The target is a bacterial DUF2251 domain-containing protein, and the binder is a 64-residue minibinder. The site poses a mixed chemical problem. The target offers an exposed strand, F14 to F19 in the numbering of the sequence below, whose backbone can pair with a strand of the binder. Around it lie greasy side chains (F73, I86, F117) interspersed with charged ones: acidic E18, E71 and E114, basic R67 and K70. A binder must cover the first group without leaving the second unanswered.

Target sequence: MTTEENLGNDDESFLIGEFSPDGKWCVTFEDNCETGYLYIQHINEKGETGDIFDHLWIYNQIMPPIRACKEVFILWNDDSTRACLIVDQECWGIFDLKSRRKLNAPRKDNVILEISFEVWEKGLDEKDGEKMKSVNDLNSLN

Starting binder sequence: MRYRFIVTQYIKGKPVVNEYDDVDDYKIKELKDGRVQLWLYDEDGRLLSSRRGISKRDIEIYPR

The predicted pose of the binder on its target:
């Protein structure tokens, strides 16, 4: 006879990612057992992954934990100009490379209030969210 | 062996289809609910894609 002792012993960390369709960027989501972050990295012409170019804070602790969510992935648009984190069909963060903006979903009382899919479809304009880090530093690499 | 993968996920009932032509290796981990986590790797060992919560029927694998 076996006594059930399931203590909810999921792995402590969580990592997923997706290269952009054009191969020039990679977006990664990490939950380090407390905080969820979305990262973006540039991929150079040799296919090498650079340092973390920018990031978004997504949450500090969530309930239920991220591994209890049904579906977690990174969505890129077809022209490789924006990417988002999808958690259970909700958008929780966006990088927009065309406008150079980034936006995380607002949080109220431990509840993430998704970014609407209309915002994702239109993209971020110059008044949305925060500025991403500048890519003008590419001139210093020449 | 190389593989071609077609991976389909749904957002608000609309399919999102991703095609990966240059997969050299992959891993699939079955989750408690019968869905999977998928890792796709290229010839250089780079992680092209990782995602969680895909139905097995939405992953198509074509050997090349």
């Amino acid at each position: 006879m076996t006594t059930e002792e399931n203590l909810g012993n999921d792995d402590e960390s969580f990592l997923i990612g997706e290269f952009s369709p054009d191969g020039k960027w990679c977006v990664t989501f990490e939950d380090n057992c407390e905080t969820g972050y979305l990262y973006i990295q540039h991929i150079n012409e040799k296919g090498e992954t650079g340092d973390i170019f920018d990031h978004l804070w997504i949450y500090n602790q969530i309930m239920p934990p991220i591994r209890a969510c049904k579906e977690v992935f990174i969505l890129w648009n077809d022209d490789s100009t924006r990417a988002c984190l999808i958690v259970d069909q909700e958008c929780w963060g966006i990088f927009d490379l065309k406008s150079r903006r980034k936006l995380n979903a607002p949080r109220k009382d431990n509840v993430i209030l998704e970014i609407s899919f209309e915002v994702w479809e239109k993209g971020l304009d110059e008044k949305d969210g925060e500025k991403m880090k500048s890519v003008n530093d590419l001139n210093s690499l020449n | 062996m190389r593989y071609r993968f077609i991976v389909t996920q749904y957002i608000k009932g609309k399919p999102v289809v991703n095609e990966y032509d240059d997969v050299d290796d992959y891993k699939i981990k079955e989750l408690k609910d019968g869905r999977v986590q998928l890792w796709l790797y290229d010839e250089d060992g780079r992680l092209l894609s990782s995602r969680r919560g895909i139905s097995k029927r939405d992953i198509e694998i074509y050997p090349r």

In the starting design, binder strand 5 runs alongside the target strand. Its L48 and S50 form backbone hydrogen bonds with the target's F19 and G17, and R52 does the same with V72. On binder strand 1, Q9 and I11 cover the target's F73. Throughout this document, structures and binding effects alike are inferred by computation, not observed. The starting design is the first current lead, and each mutant is compared with the lead of its moment.

Mutant R51I

Once the R51I variant is adopted, the binder is predicted to bind the target more loosely. In the current lead, R51 on binder strand 5 forms a salt bridge with the target's E18 and rests against F73. I51 keeps the contact with F73 but has no charge to offer E18. The loss of that ion pair is the likely reason for the decline. R51 stays.

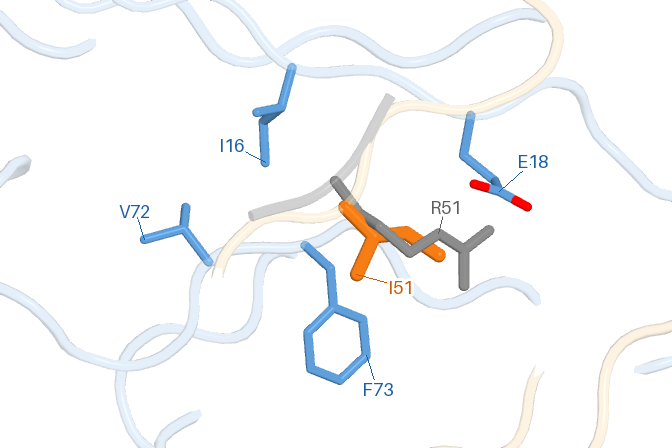
Close-up of R51I, with the old side chain in gray, the new one in orange and the target's I16, E18, V72 and F73 in blue. The close-ups each come from a single predicted structure, whose polar contacts are dashed; the text counts only contacts that most of the models share.

Mutant Q37F+R51Y

Q37F+R51Y is expected to weaken binding by a large margin. Q37, on binder strand 4, has only marginal contact with the target's L15 and I16, whereas R51 pairs with E18 and covers F73. The mutant's predicted placement is too uncertain for its new contacts to be read. Losing the positive charge opposite E18 may contribute, but the two mutations are not separated here. Neither is carried forward.

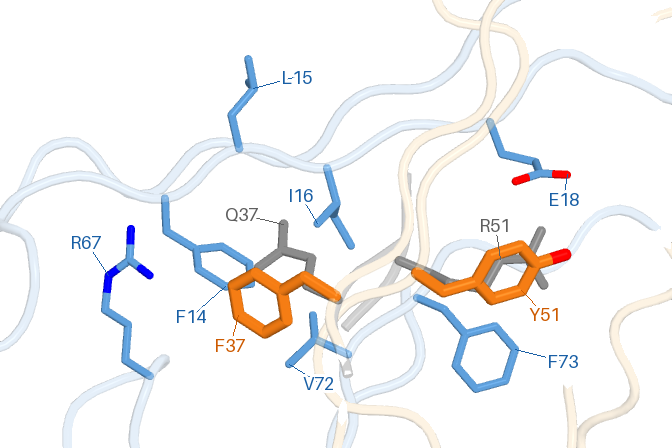
Close-up of Q37F+R51Y, laid onto the earlier design's pose, with the target's F14, L15, I16, E18, R67, V72 and F73.

Mutant G13D

Given G13D, the variant is expected to fall short of the current lead in binding the target. G13 sits in a binder loop at the margin of the target's Q89. D13 finds no lasting contact there, and the binder's R52, some distance along the chain, no longer lies against the target's R67. These changes are small, and they do not clearly explain the result. G13 is retained.

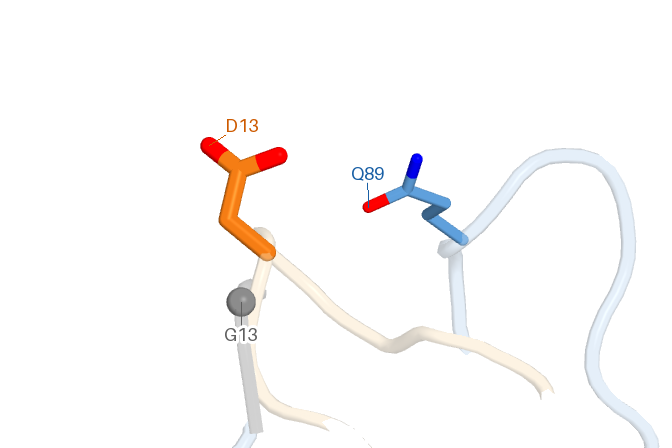
Close-up of G13D, with the target's Q89.

Mutant I11V

For I11V, the computed outcome is a binder likely on par with the current lead. I11, on binder strand 1, sits among the target's F73, I86 and F117. The slightly smaller V11 still reaches F73 and F117 but gives up I86. The contact with I86 therefore seems dispensable, at least while the other two remain. The lead keeps I11.

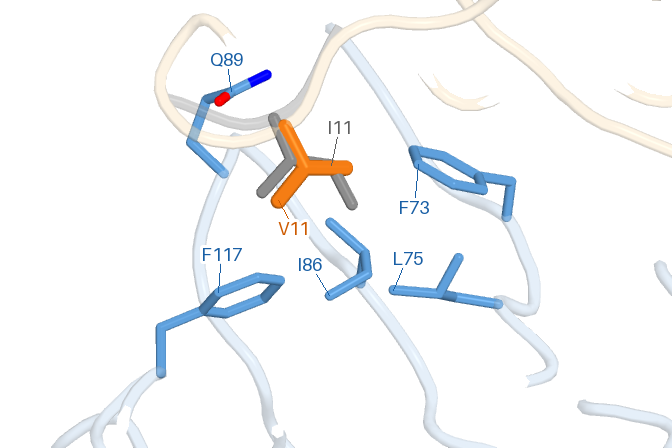
Close-up of I11V, with the target's F73, L75, I86, Q89 and F117.

Mutant R51L

The model suggests that R51L leaves affinity for the target much lower than before. This mutation returns to the strand 5 residue that bridges the target's E18 and F73, and here it is tested alone. L51 is greasy and could in principle suit F73, but it cannot pair with the acid of E18, which probably matters. The predicted complex is too uncertain to show what L51 actually touches. R51 remains in the lead.

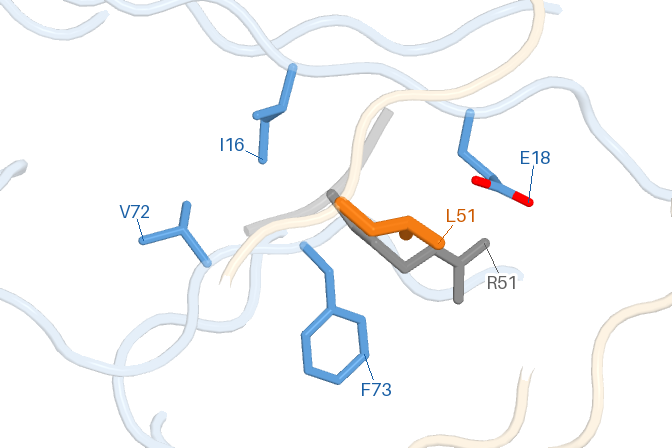
Close-up of R51L, with the target's I16, E18, V72 and F73.

Mutant I11A

The I11A variant is flagged as probably looser than the current lead. I11 fills a greasy area formed by the target's F73, I86 and F117, and A11 touches only F117. New contacts appear nearby: the binder's K12 lies against F117, and the backbone of G13 hydrogen-bonds to Q89. They do not make up the difference. Alanine is probably too small to cover F73, a contact that valine preserves. I11 is kept.

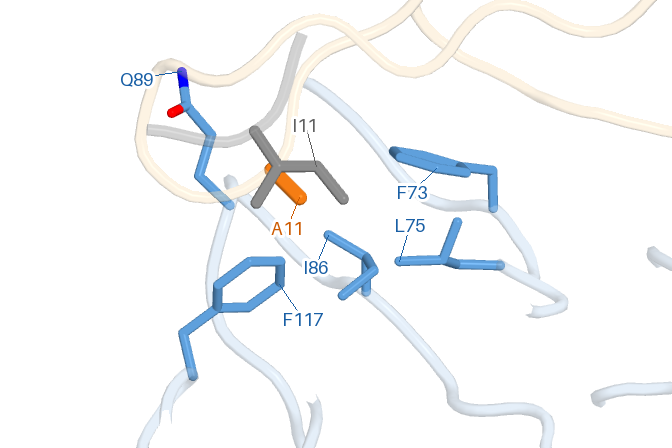
Close-up of I11A, with the target's F73, L75, I86, Q89 and F117.

Mutant R52I

Once the R52I variant is adopted, the binder is predicted to bind the target more loosely. R52, on binder strand 5, lies against the target's F14 and R67, and its side chain hydrogen-bonds to the backbone of R67, although the two arginines bring like charges close together. I52 removes that repulsion and gains contact with V72, while the backbone pairing with V72 persists. It also loses both the hydrogen bond and the contact with R67. A purely greasy side chain cannot replace that hydrogen bond, a plausible cause of the decline. R52 stays.

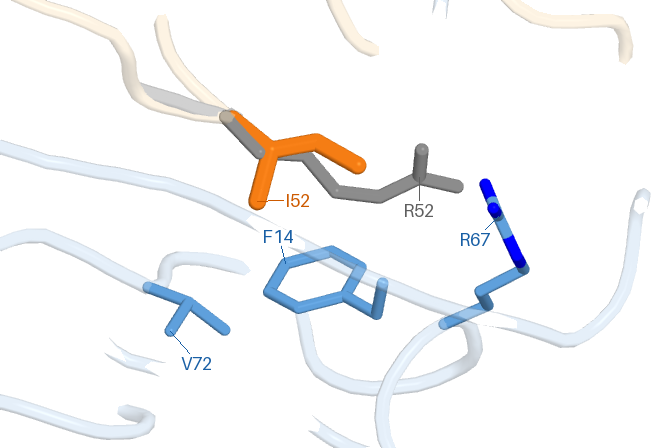
Close-up of R52I, with the target's F14, R67 and V72.

Mutant R46K+R51W

R46K+R51W is expected to weaken binding by a large margin. In the current lead, the loop residue R46 lies against the target's F19 and hydrogen-bonds to the backbone of G47, while R51 pairs with E18. The mutant's position on the target is not predicted with confidence, so neither new side chain can be assigned contacts. W51 is large and aromatic but uncharged, so E18 would again lack its partner. How much K46 contributes is unknown. Both arginines are retained.

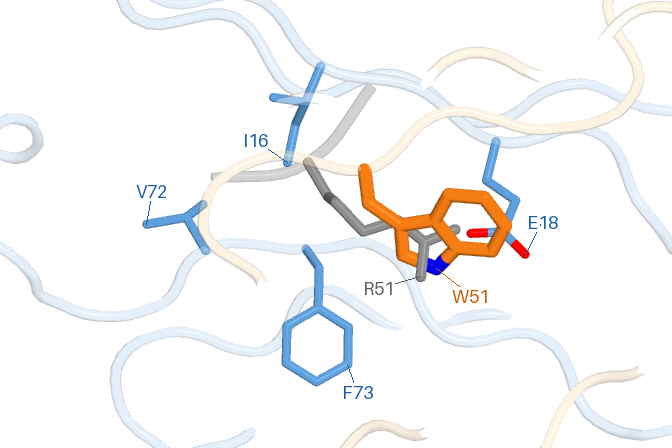
Close-up of R51W from the R46K+R51W mutant, with the target's I16, E18, V72 and F73.

Mutant R52Y

Given R52Y, the variant is expected to surpass the current lead in binding the target. Y52 keeps what R52 provides: contact with the target's F14 and R67, the side-chain hydrogen bond to the backbone of R67, and the backbone pairing with V72. It adds contact with V72 and removes the like charge near R67. Tyrosine is both aromatic and able to hydrogen-bond, which probably suits this mixed surface better than arginine or isoleucine. R52Y is carried forward, and this mutant becomes the current lead.

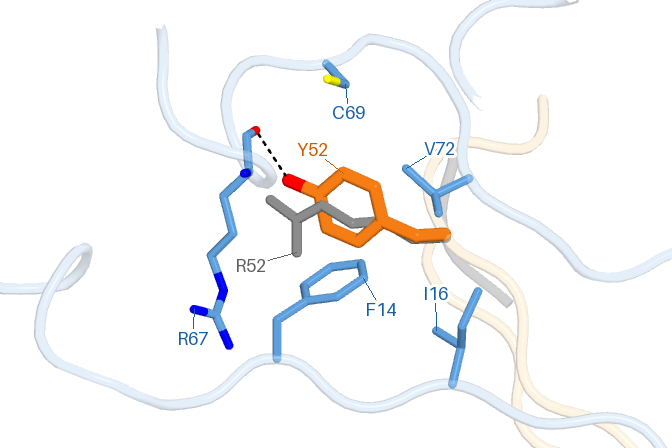
Close-up of R52Y, with the target's F14, I16, R67, C69 and V72.

Mutant Q9K

For Q9K, the computed outcome is a binder likely looser than the current lead. Q9, on binder strand 1, lies against the target's F73. K9 retains that contact and adds a salt bridge with E71, which on paper looks favorable. Elsewhere, the binder's I11 loses its contact with I86, and K12 gains one with F117. Because I11V gives up I86 without a predicted penalty, that loss is a weak explanation, and the contacts leave the result unexplained. Q9 is retained.

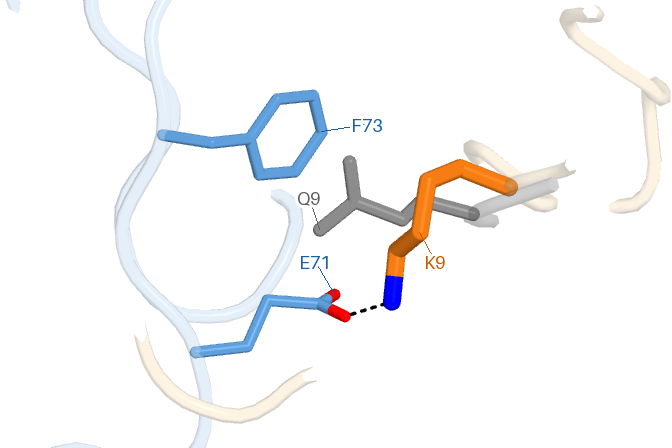
Close-up of Q9K, with the target's E71 and F73.

Mutant E43K

The model suggests that E43K leaves affinity for the target where it was. E43 lies in a binder loop and has no lasting contact with the target, and neither does K43. The mutation reverses a charge, but apparently too far from the interface to matter. The lead keeps E43.

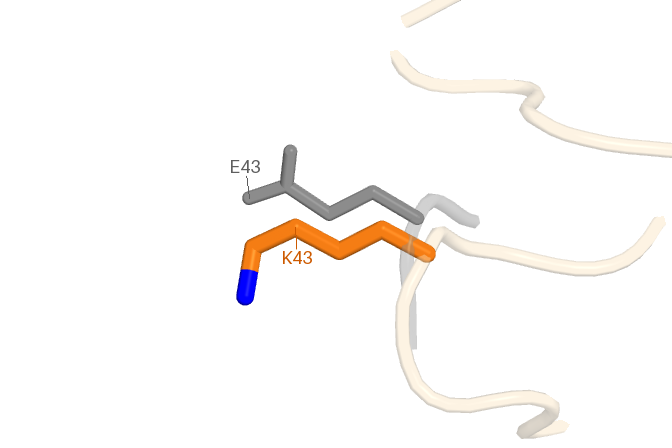
Close-up of E43K, where no target residue is close enough to be drawn.

Mutant R35Y+S50P

The R35Y+S50P variant is flagged as probably far looser than the current lead. R35, on binder strand 4, lies against the target's K70 and hydrogen-bonds to its backbone. S50, on strand 5, touches I16 and pairs backbone to backbone with G17. No reliable placement is predicted for the mutant. Proline lacks a backbone N–H and often disturbs strands, so P50 may disrupt this pairing, but the effect of Y35 cannot be separated from it. Neither mutation is carried forward.

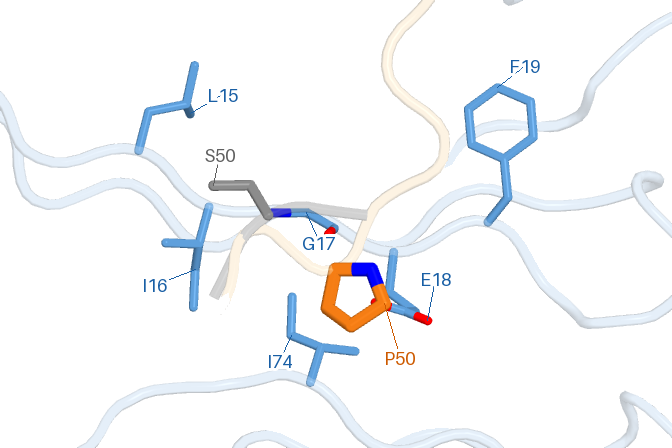
Close-up of S50P from the R35Y+S50P mutant, laid onto the earlier design's pose, with the target's L15, I16, G17, E18, F19 and I74.

Mutant G53Q

Once the G53Q variant is adopted, the binder is predicted to bind the target far more loosely. G53 follows Y52 on binder strand 5 and sits at the edge of the target's K70 and E71. Q53 has the same slight contact, but its neighbors change. Y52 no longer lies against R67 and exchanges its hydrogen bond to the R67 backbone for one to the R67 side chain. R35 moves its own hydrogen bond from the backbone of K70 to that of R67, and K29 gains contact with E5. The bulk added beside Y52 may be what disturbs this arrangement. G53 stays.

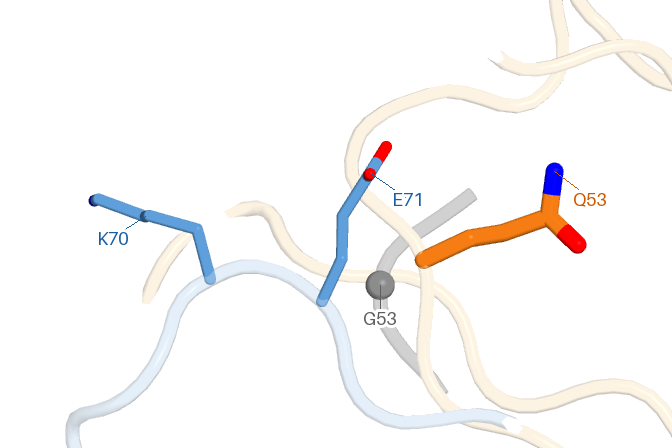
Close-up of G53Q, with the target's K70 and E71.

Mutant Q9N

Q9N is expected to improve binding. N9 maintains the contact with the target's F73 that Q9 makes from binder strand 1, and adds a hydrogen bond to E71. That bond between a neutral, polar side chain and an acid is a plausible source of the gain. Still, K9 also engages E71 and is predicted to do worse, so contact with E71 cannot be the whole account. Q9N joins R52Y in the new current lead.

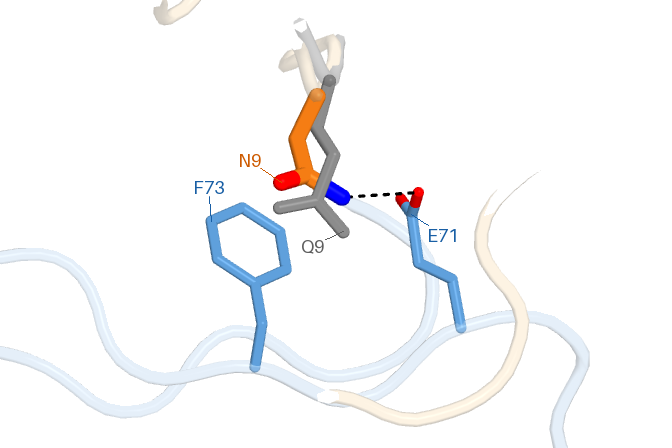
Close-up of Q9N, with the target's E71 and F73.

Mutant G13D, in the new lead

Given G13D, the variant is expected to equal the current lead in binding the target. The mutation is the one already tried in the starting design, now alongside N9 and Y52. Here D13 hydrogen-bonds to the target's Q89 through both its backbone and its side chain, and N9 gains contact with E71. The added contacts bring no predicted benefit, and they do not show why. The lead keeps G13.

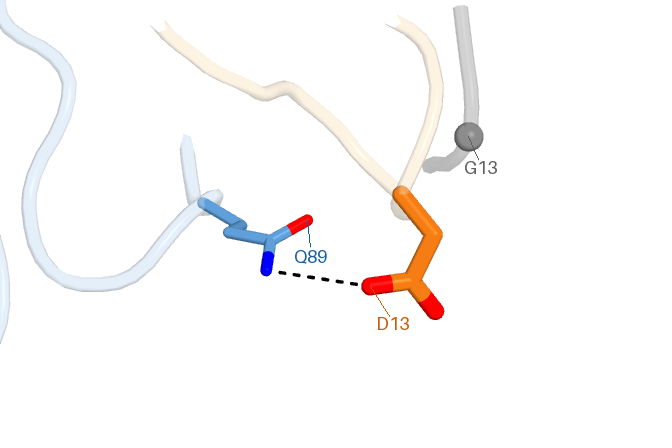
Close-up of G13D in the lead carrying Q9N and R52Y, with the target's Q89.

Mutant K12N+R46Y

For K12N+R46Y, the computed outcome is a binder likely far looser than the current lead. The loop residue K12 forms a salt bridge with the target's E114 and a backbone hydrogen bond to Q89; N12 keeps only the latter. R46 touches F19 and G47 and hydrogen-bonds to the G47 backbone, whereas Y46 touches G47 and E48 without that bond. The binder's L48 gains contact with F19. Losing the charge that faces E114 may hurt, but the shares of the two mutations remain unknown. K12 and R46 are retained.

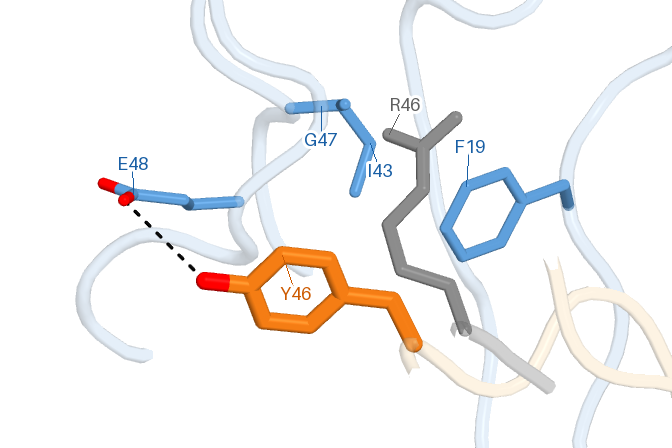
Close-up of R46Y from the K12N+R46Y mutant, with the target's F19, I43, G47 and E48.

Mutant D33N+L48I

The model suggests that D33N+L48I leaves affinity for the target higher than before. On binder strand 5, I48 preserves L48's backbone pairing with the target's F19 and adds side-chain contact with it. In a loop, D33 has no lasting contact, while N33 just reaches K70. Nearby, R35 exchanges its contacts with K70 for a salt bridge with E71, N9 also touches E71, and the backbone of G13 hydrogen-bonds to Q89. The greasy contact between I48 and F19 may help, but the mutations are not tested separately. Both are carried forward.

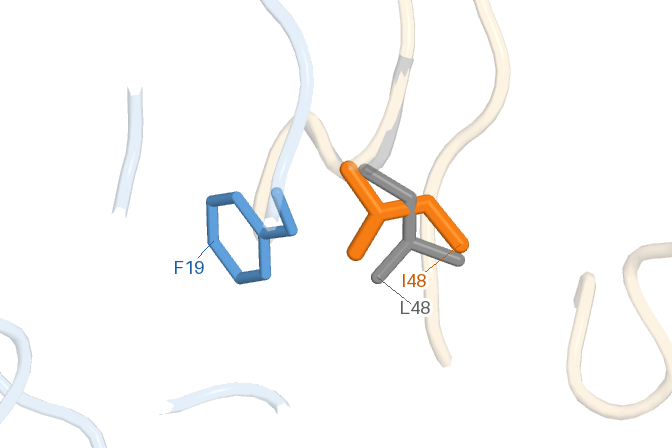
Close-up of L48I from the D33N+L48I mutant, with the target's F19.

The best design overall is this last mutant, which combines Q9N, D33N, L48I and R52Y. It is predicted to bind far better than the starting design, and its modelled interface is confident.

Final binder sequence: MRYRFIVTNYIKGKPVVNEYDDVDDYKIKELKNGRVQLWLYDEDGRLISSRYGISKRDIEIYPR

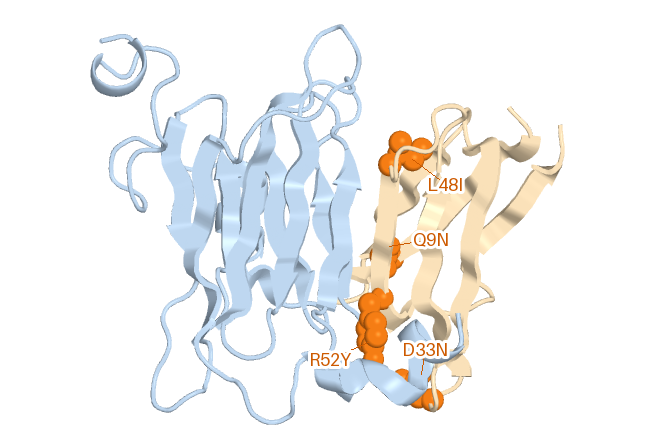
The whole final complex, with the target in pale blue, the binder in pale orange and the side chains that differ from the start as orange spheres.

What this target wants from a binder

The predictions favor a binder whose strand 5 pairs with the target's exposed strand and whose side chains answer greasy and charged neighbors together. Position 51 calls for arginine, which faces E18 and F73 at once. Every uncharged replacement there is predicted to be worse, although tyrosine and tryptophan are tested only alongside other mutations. Position 52 favors tyrosine, which combines aromatic contact with a hydrogen bond to the R67 backbone; isoleucine lacks that bond, and arginine brings a like charge close to R67.

On strand 1, position 11 needs a greasy side chain large enough to cover F73: isoleucine and valine serve equally, while alanine falls short. Position 9 favors asparagine, near F73 and E71. Lysine is less suitable despite its salt bridge, a warning that an added contact does not guarantee a gain.

Glycine at 53 is best left alone, since glutamine there is predicted to be costly. Glycine at 13 has no demonstrated advantage in the later lead, where aspartate does equally well. Proline at 50, and the loss of K12 or R46, are best treated with caution, because each is tested only in combination. Isoleucine at 48 and asparagine at 33 are favored as a pair, with their separate contributions unresolved. Position 43, away from the interface, appears free to vary, at least between glutamate and lysine.